The target was a toxin from Clostridia, possibly a single domain of it.

Target sequence: MPYQYVEDFLDECGKLIDARQVDPFTNNPETKATLNILGYNPRVMLQEIKELEPDTLYKGPVPDIDSKYLGNVWIFKKDIQGYVIYIKLKIRIYRHYRELFVMSFHIDRPRKN

Starting binder sequence: SDEPRLVPEARALLEGLRQALRERAPGEDVRRLLRLIFREDPSLAARRAVQEVLAEAEARSTSPEEKEEVRDYAQYAAWLAAPDSELQ

Folding the sequences together gives this model.
Amino acid sequence: MPYQYVEDFLDECGKLIDARQVDPFTNNPETKATLNILGYNPRVMLQEIKELEPDTLYKGPVPDIDSKYLGNVWIFKKDIQGYVIYIKLKIRIYRHYRELFVMSFHIDRPRKN
Amino acid sequence: SDEPRLVPEARALLEGLRQALRERAPGEDVRRLLRLIFREDPSLAARRAVQEVLAEAEARSTSPEEKEEVRDYAQYAAWLAAPDSELQ
Repeated sequence: MPYQYVEDFLDECGKLIDARQVDPFTNNPETKATLNILGYNPRVMLQEIKELEPDTLYKGPVPDIDSKYLGNVWIFKKDIQGYVIYIKLKIRIYRHYRELFVMSFHIDRPRKN
Repeated sequence: SDEPRLVPEARALLEGLRQALRERAPGEDVRRLLRLIFREDPSLAARRAVQEVLAEAEARSTSPEEKEEVRDYAQYAAWLAAPDSELQ
């Protein structure tokens, strides 16, 4: 079921990460480049996601009209190592299980000036 | 003492993984197969068998992009199969 409130969404994300019901999508070139810059492996990325606070929510929930799976998109921005990291998440619903899909985990914009 | 053989469901999924890698299936499909294999068979034998399939795929690849993609699958598989003690 899609979640209405960011706190409930983040709580479920933590549970899914603990259960290893996660597609980290580290083949995403932008995510891969960002993990290399940060010196992160996927486990550390997932720990950052488990530690997301509700006040880092940038946008969501919004529909994901391009997906064959039910679930809304939630976008967070978090400061990590002096970068603003754009984190785009979805809980996919399939049959009797759910999985966290890490759609994006990458540096958002070049810092200006 | 011999290690347990793969359960039949996991063996079938492993064959599917081998074929998906040969066909350059979308990454989503490959990652799904990896999750399903370890859900059916969390054994050390399954960990080794997946590692061997991924090593074979990397070795036959002539493309730097494919090699890197397969290494990413190997990292993901290692995380999926790791005992809880290694995650803490």

All structures and binding outcomes described here were predicted computationally rather than measured.

## Mutant 1: Asp72

Aspartate 72, in the binder's fourth helix, was mutated to asparagine. The starting design, which served as the first template, had no reliable placement on the target and so no assignable contacts. Predicted binding was worse than the template's. The mutant could not be placed reliably either, leaving the decline unexplained.

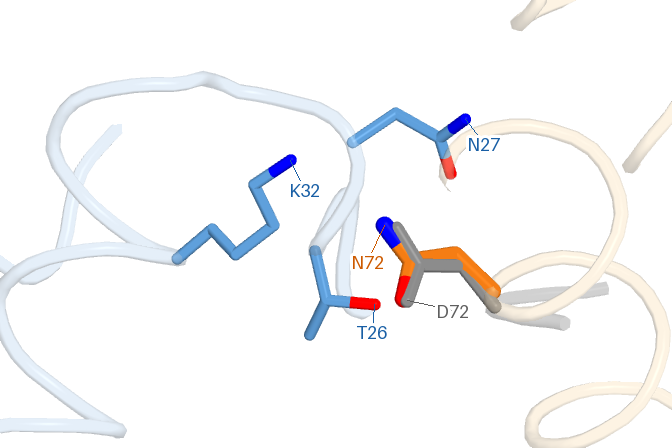
Aspartate 72 (gray) to asparagine (orange), with target Thr26, Asn27 and Lys32 (blue). Each close-up shows one of several predicted models, with close polar atoms joined by dashes; the text follows the consensus of the predictions, so the two can differ.

## Mutant 2: Leu36

Leucine 36, in the second helix and likewise without assignable contacts, was changed to arginine. The target was predicted to be engaged better, and this mutant became the template. Arg36 made no consistent target contact, so any benefit was presumably indirect.

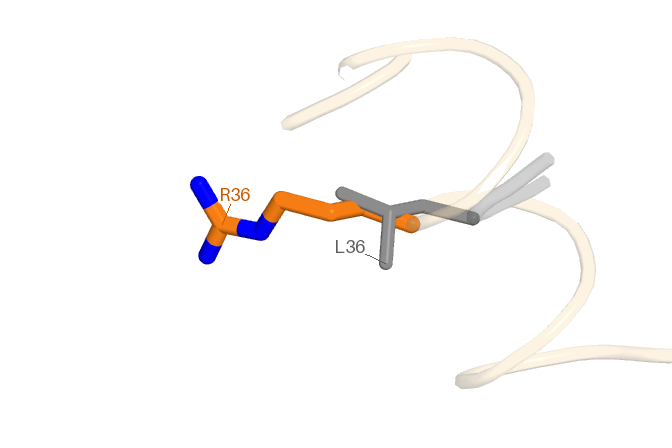
Leucine 36 to arginine, with no target residue near enough to show.

## Mutant 3: Gln75

Glutamine 75, which lay against target Pro42 from the fourth helix, was mutated to glutamate. The binder appeared to bind more tightly in the model, and the mutation was kept. Glu75 only grazed target Asn41, while binder Arg39 gained contact with target Tyr97 and binder Glu68 left target Lys32. The added negative charge may have suited a region that includes target Arg43, although no salt bridge from Glu75 was seen.

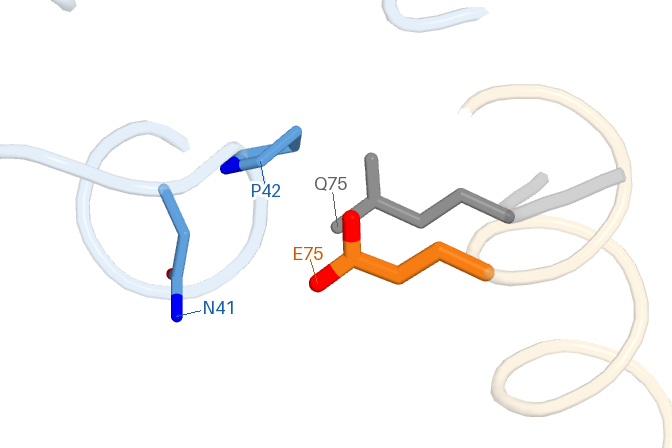
Glutamine 75 to glutamate, with target Asn41 and Pro42.

## Mutant 4: Arg32

Arginine 32, in the second helix, had no persistent target contact and was changed to isoleucine. Predicted binding fell sharply. The mutant could not be positioned with confidence, an effect that direct contacts did not explain.

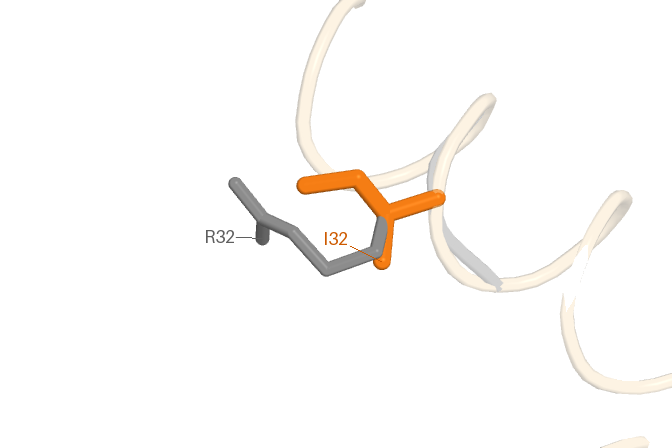
Arginine 32 to isoleucine, overlaid on the template's pose, with no target residue near enough to show.

## Mutant 5: Arg35 and Arg39

Two second-helix mutations were combined: arginine 35 to glycine and arginine 39 to histidine. Arg35 had formed salt bridges with target Asp23 and Glu99, despite lying near the like-charged Arg92, and Arg39 had rested on target Tyr97. The modelled mutant was seemingly a much weaker binder, with no dependable pose. Glycine would remove both salt bridges and could loosen the helix, but this mutant did not separate the two mutations.

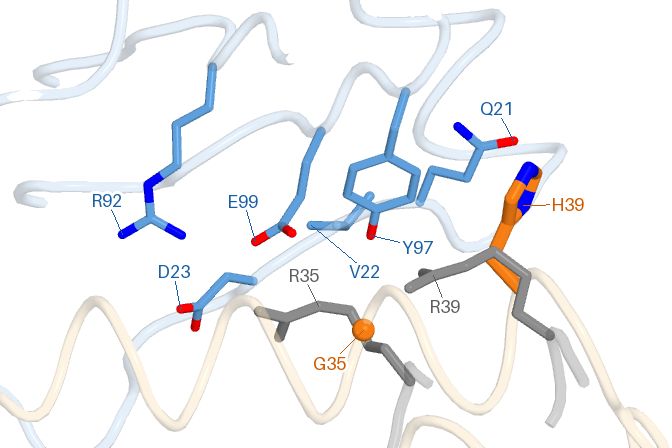
Arginine 35 to glycine and arginine 39 to histidine, with target residues including Asp23, Tyr97 and Glu99.

## Mutant 6: Arg39 and Ala81

Arginine 39 to histidine was next paired with alanine 81 to phenylalanine, in the fourth helix. Arg39 had contacted target Tyr97, and Ala81 had brushed target Arg20. The pair was predicted to leave the binder better able to bind, and both mutations were carried forward.

His39 lay against target Arg20 and hydrogen-bonded to its backbone, whereas Phe81 had no lasting contact. Binder Arg35 exchanged its salt bridge to target Asp23 for packing and a hydrogen bond to the backbone of target Val22, while binder Trp79 lost a backbone hydrogen bond to target Arg20. Neither mutation could be credited alone, but the tolerance of His39 suggested that Gly35 had caused the previous decline.

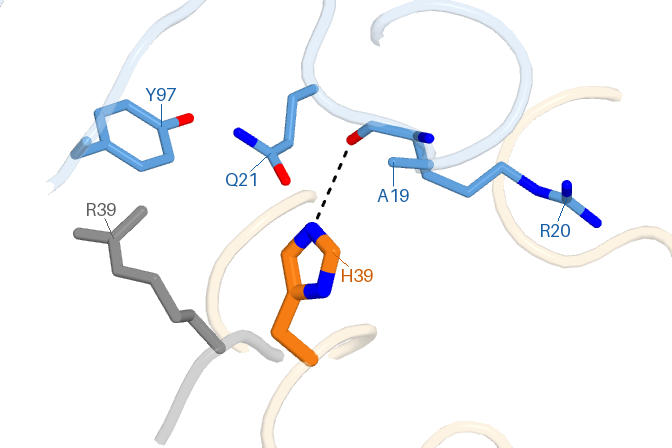
Arginine 39 to histidine, with target Ala19, Arg20, Gln21 and Tyr97.

## Mutant 7: Arg31

Arginine 31 was mutated to phenylalanine. From the second helix, it had packed against target Asp23 and Phe25, formed a salt bridge with Asp23 and hydrogen-bonded to Asn27. Computed binding was far worse than the template's, and no reliable pose remained. An aromatic ring could supply neither polar interaction, which probably outweighed any packing it offered.

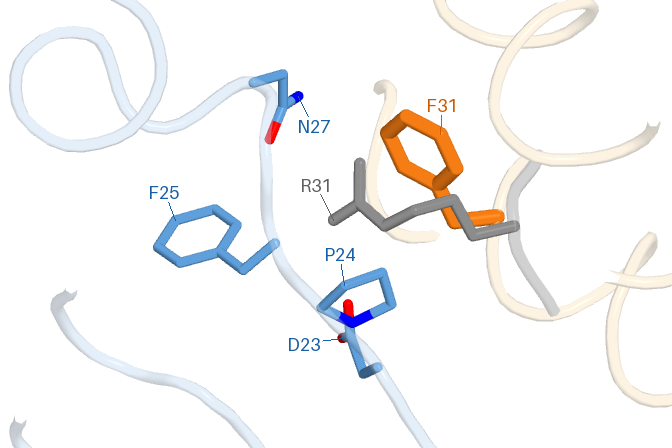
Arginine 31 to phenylalanine, with target Asp23, Pro24, Phe25 and Asn27.

## Mutant 8: Phe38

Phenylalanine 38, a second-helix residue resting on target Arg20, was changed to tyrosine. The target was predicted to be engaged far better, and the mutant became the template. Tyr38 kept the same contact, with no new hydrogen bond to explain the gain. Its more polar, electron-rich ring may have been a better partner for the arginine's positive charge.

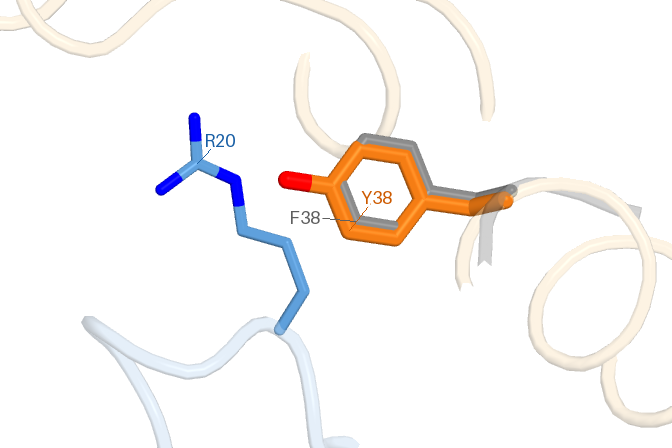
Phenylalanine 38 to tyrosine, with target Arg20.

## Mutant 9: Glu68 and Asp84

Glutamate 68 to lysine, in the fourth helix, was combined with aspartate 84 to leucine, in the following loop. The original residues had formed salt bridges with target Lys32 and Arg20, respectively. The binder appeared to bind far less tightly in the model and could no longer be placed reliably. Both charge pairs were removed and Lys68 may have repelled target Lys32, but each mutation's share was unresolved.

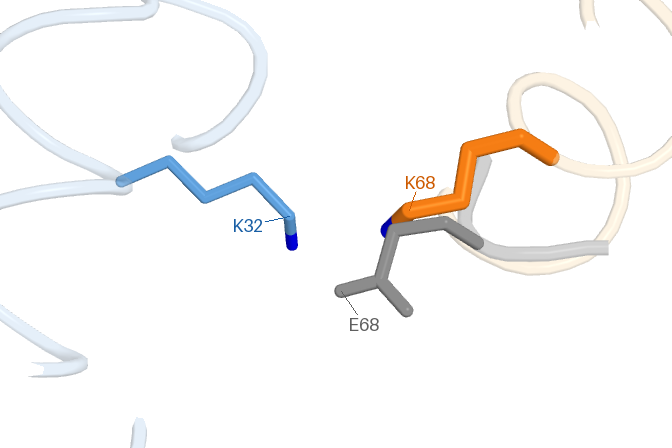
Glutamate 68 to lysine, with target Lys32.

## Mutant 10: Arg32

Arginine 32 to isoleucine was tested on the current template, where the arginine hydrogen-bonded to target Tyr94 and lay near the like-charged Arg92. Predicted binding again dropped steeply, and the pose became uncertain. Since the same decline had occurred without that hydrogen bond, a poor fit of the β-branched isoleucine in the helix was a plausible contributor.

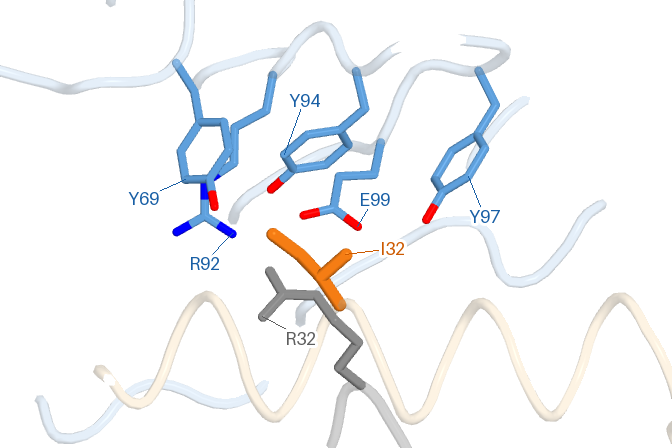
Arginine 32 to isoleucine, with target residues including Tyr69, Arg92 and Tyr94.

## Mutant 11: Lys67

Lysine 67, a fourth-helix residue with no regular target contact, was mutated to arginine. The modelled mutant was essentially no different as a binder and was not adopted. Arg67 also stayed clear of the target, consistent with a charge-preserving exchange outside the interface.

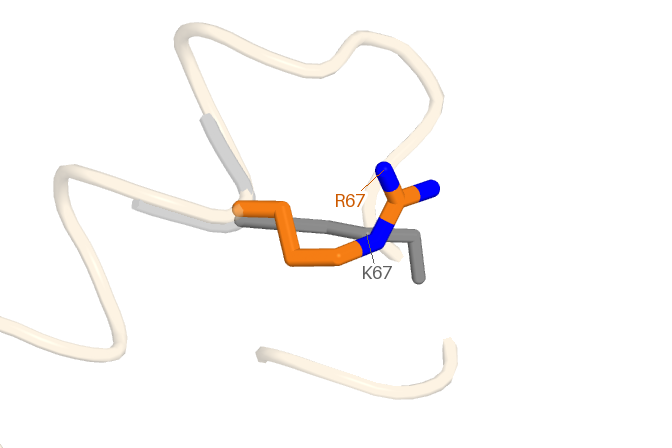
Lysine 67 to arginine, with no target residue near enough to show.

## Mutant 12: Glu68

Glutamate 68, which packed against target Lys32 and formed a salt bridge with it, was changed to serine. The mutation was predicted to leave the binder better able to bind, and it was retained. Ser68 hydrogen-bonded to the same lysine. A negative charge was evidently unnecessary here, and a short polar side chain may have met the lysine with less loss of flexibility.

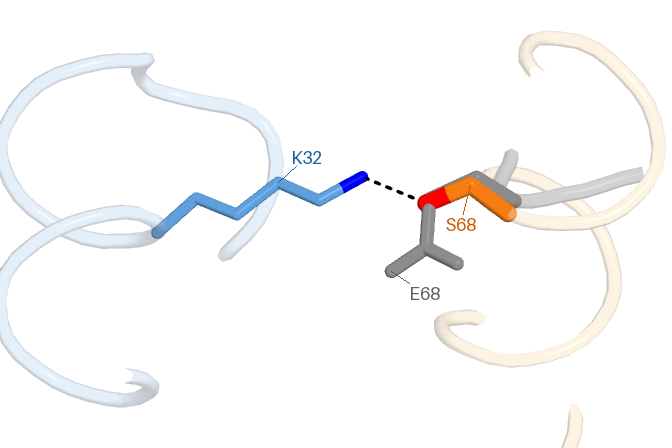
Glutamate 68 to serine, with target Lys32.

## Mutant 13: Trp79

Tryptophan 79, in the fourth helix, was mutated to methionine. It had been nestled among target Ile17, Arg20, Val22, Arg43 and Leu46. Predicted binding was far worse than the template's. The binder adopted a different pose, with Met79 against target Tyr69, Arg92 and Tyr94. The broad indole ring had probably anchored the binder by filling a largely hydrophobic site that methionine could not.

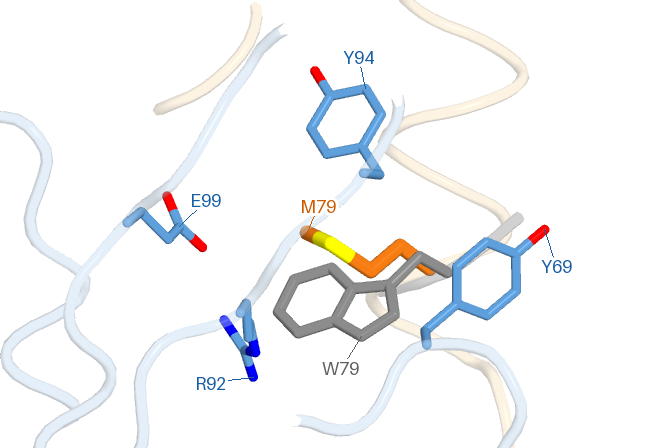
Tryptophan 79 to methionine, with the template overlaid on the new pose and target Tyr69, Arg92, Tyr94 and Glu99 shown.

## Mutant 14: Ala82

Alanine 82, a loop residue whose backbone hydrogen-bonded to target Arg20, was changed to valine. The target was predicted to be engaged far less well. Val82 preserved the hydrogen bond, so contacts did not account for the loss, although its branched side chain may have strained the loop.

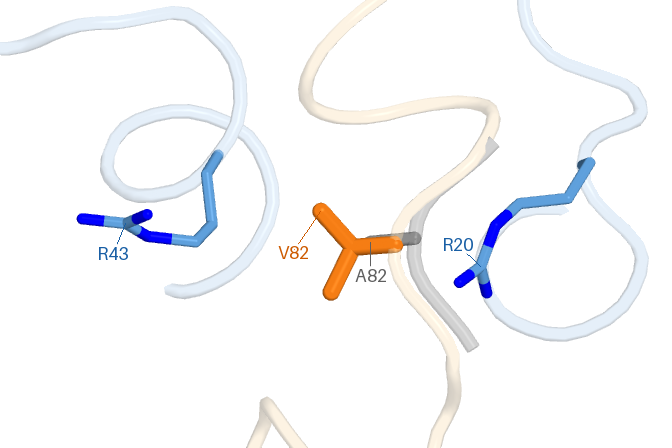
Alanine 82 to valine, with target Arg20 and Arg43.

## Mutant 15: Arg32

Arginine 32, now only skimming target Tyr69, was mutated to alanine. The binder appeared to bind less tightly in the model. Ala32 had no consistent target contact. Because alanine suits helices, the decline suggested that the arginine's charge or length mattered as well.

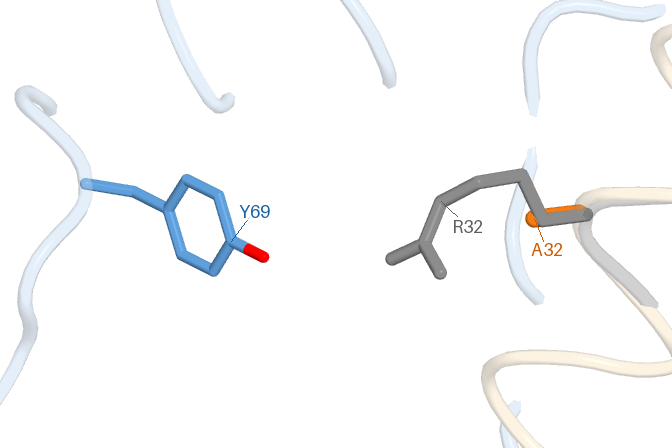
Arginine 32 to alanine, with target Tyr69.

## Mutant 16: Tyr76

Tyrosine 76, in the fourth helix, was changed to isoleucine. It had leaned on target Pro24 and hydrogen-bonded to the backbone of target Val22. Predicted binding stayed about level, and the template was unchanged. Ile76 kept the proline contact but not the hydrogen bond. Binder Arg35 left target Val22 and regained its salt bridge to Asp23, and binder Asp72 met target Asn27. Packing on the proline may have sufficed, or these shifts may have compensated.

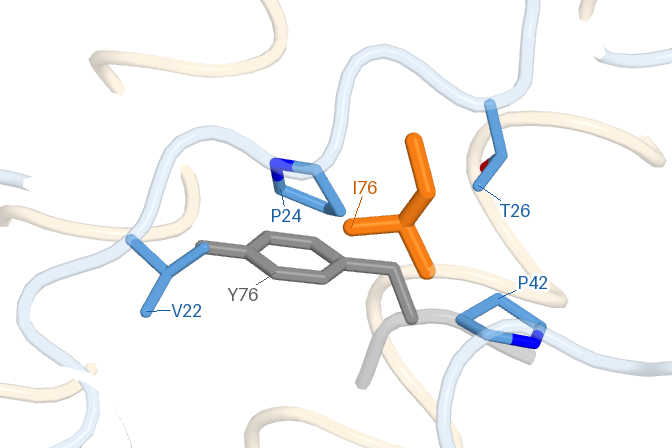
Tyrosine 76 to isoleucine, with target Val22, Pro24, Thr26 and Pro42.

## Mutant 17: Arg32

Arginine 32, still in marginal contact with target Tyr69, was mutated to tyrosine. The modelled mutant was seemingly a weaker binder and was set aside. Tyr32 merely brushed target Tyr97, and binder Glu28 moved away from the like-charged target Asp23. Every uncharged replacement tried here had fared worse, hinting at an electrostatic or structural role that the contacts did not reveal.

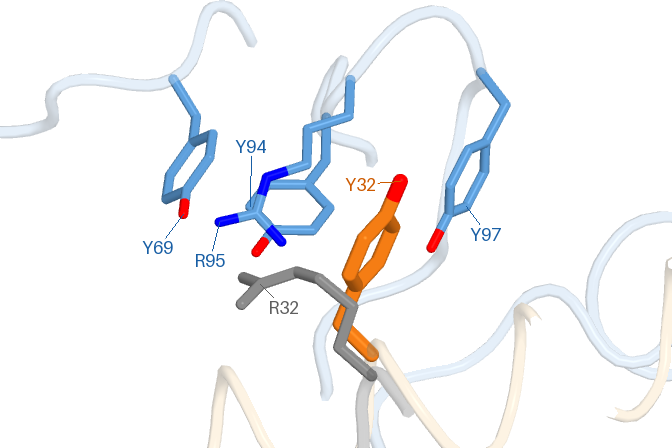
Arginine 32 to tyrosine, with target Tyr69, Tyr94, Arg95 and Tyr97.

## The final design

The best design was mutant 12, which carried leucine 36 to arginine, phenylalanine 38 to tyrosine, arginine 39 to histidine, glutamate 68 to serine, glutamine 75 to glutamate and alanine 81 to phenylalanine. It was predicted to bind far better than the starting design, with a confidently modelled interface.

Final binder sequence: SDEPRLVPEARALLEGLRQALRERAPGEDVRRLLRRIYHEDPSLAARRAVQEVLAEAEARSTSPEEKSEVRDYAEYAAWLFAPDSELQ

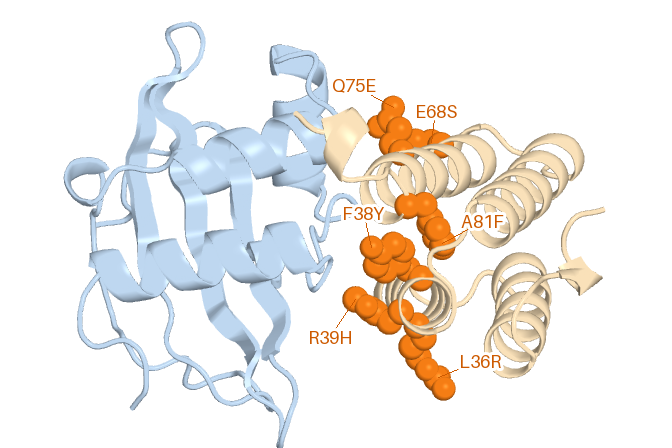
The final complex, with the target pale blue, the binder pale orange and the mutated side chains as orange spheres.

The predictions favored a binder that gripped the target loop from Arg20 to Asn27. Target Arg20 was surrounded by binder Tyr38, His39, Leu80, the Ala82 backbone and the acidic Asp84, with tyrosine strongly preferred to phenylalanine at position 38. Beside it, the site lined by target Ile17, Val22 and Leu46 called for the large aromatic Trp79. Binder Arg31 and Arg35 supplied positive charge for target Asp23 and Glu99, respectively. Target Lys32 was best met by a small polar residue at position 68, alongside the acidic Asp72, and glutamate was preferred to glutamine at position 75. Position 76 accepted either tyrosine or isoleucine against target Pro24.

The predictions disfavored replacing Arg31 or Trp79, enlarging Ala82 to valine, and exchanging Arg32 for an uncharged residue, despite its sparse contacts. Glycine at position 35, lysine at 68 and leucine at 84 also appeared best avoided, although each was tested only in a double mutant.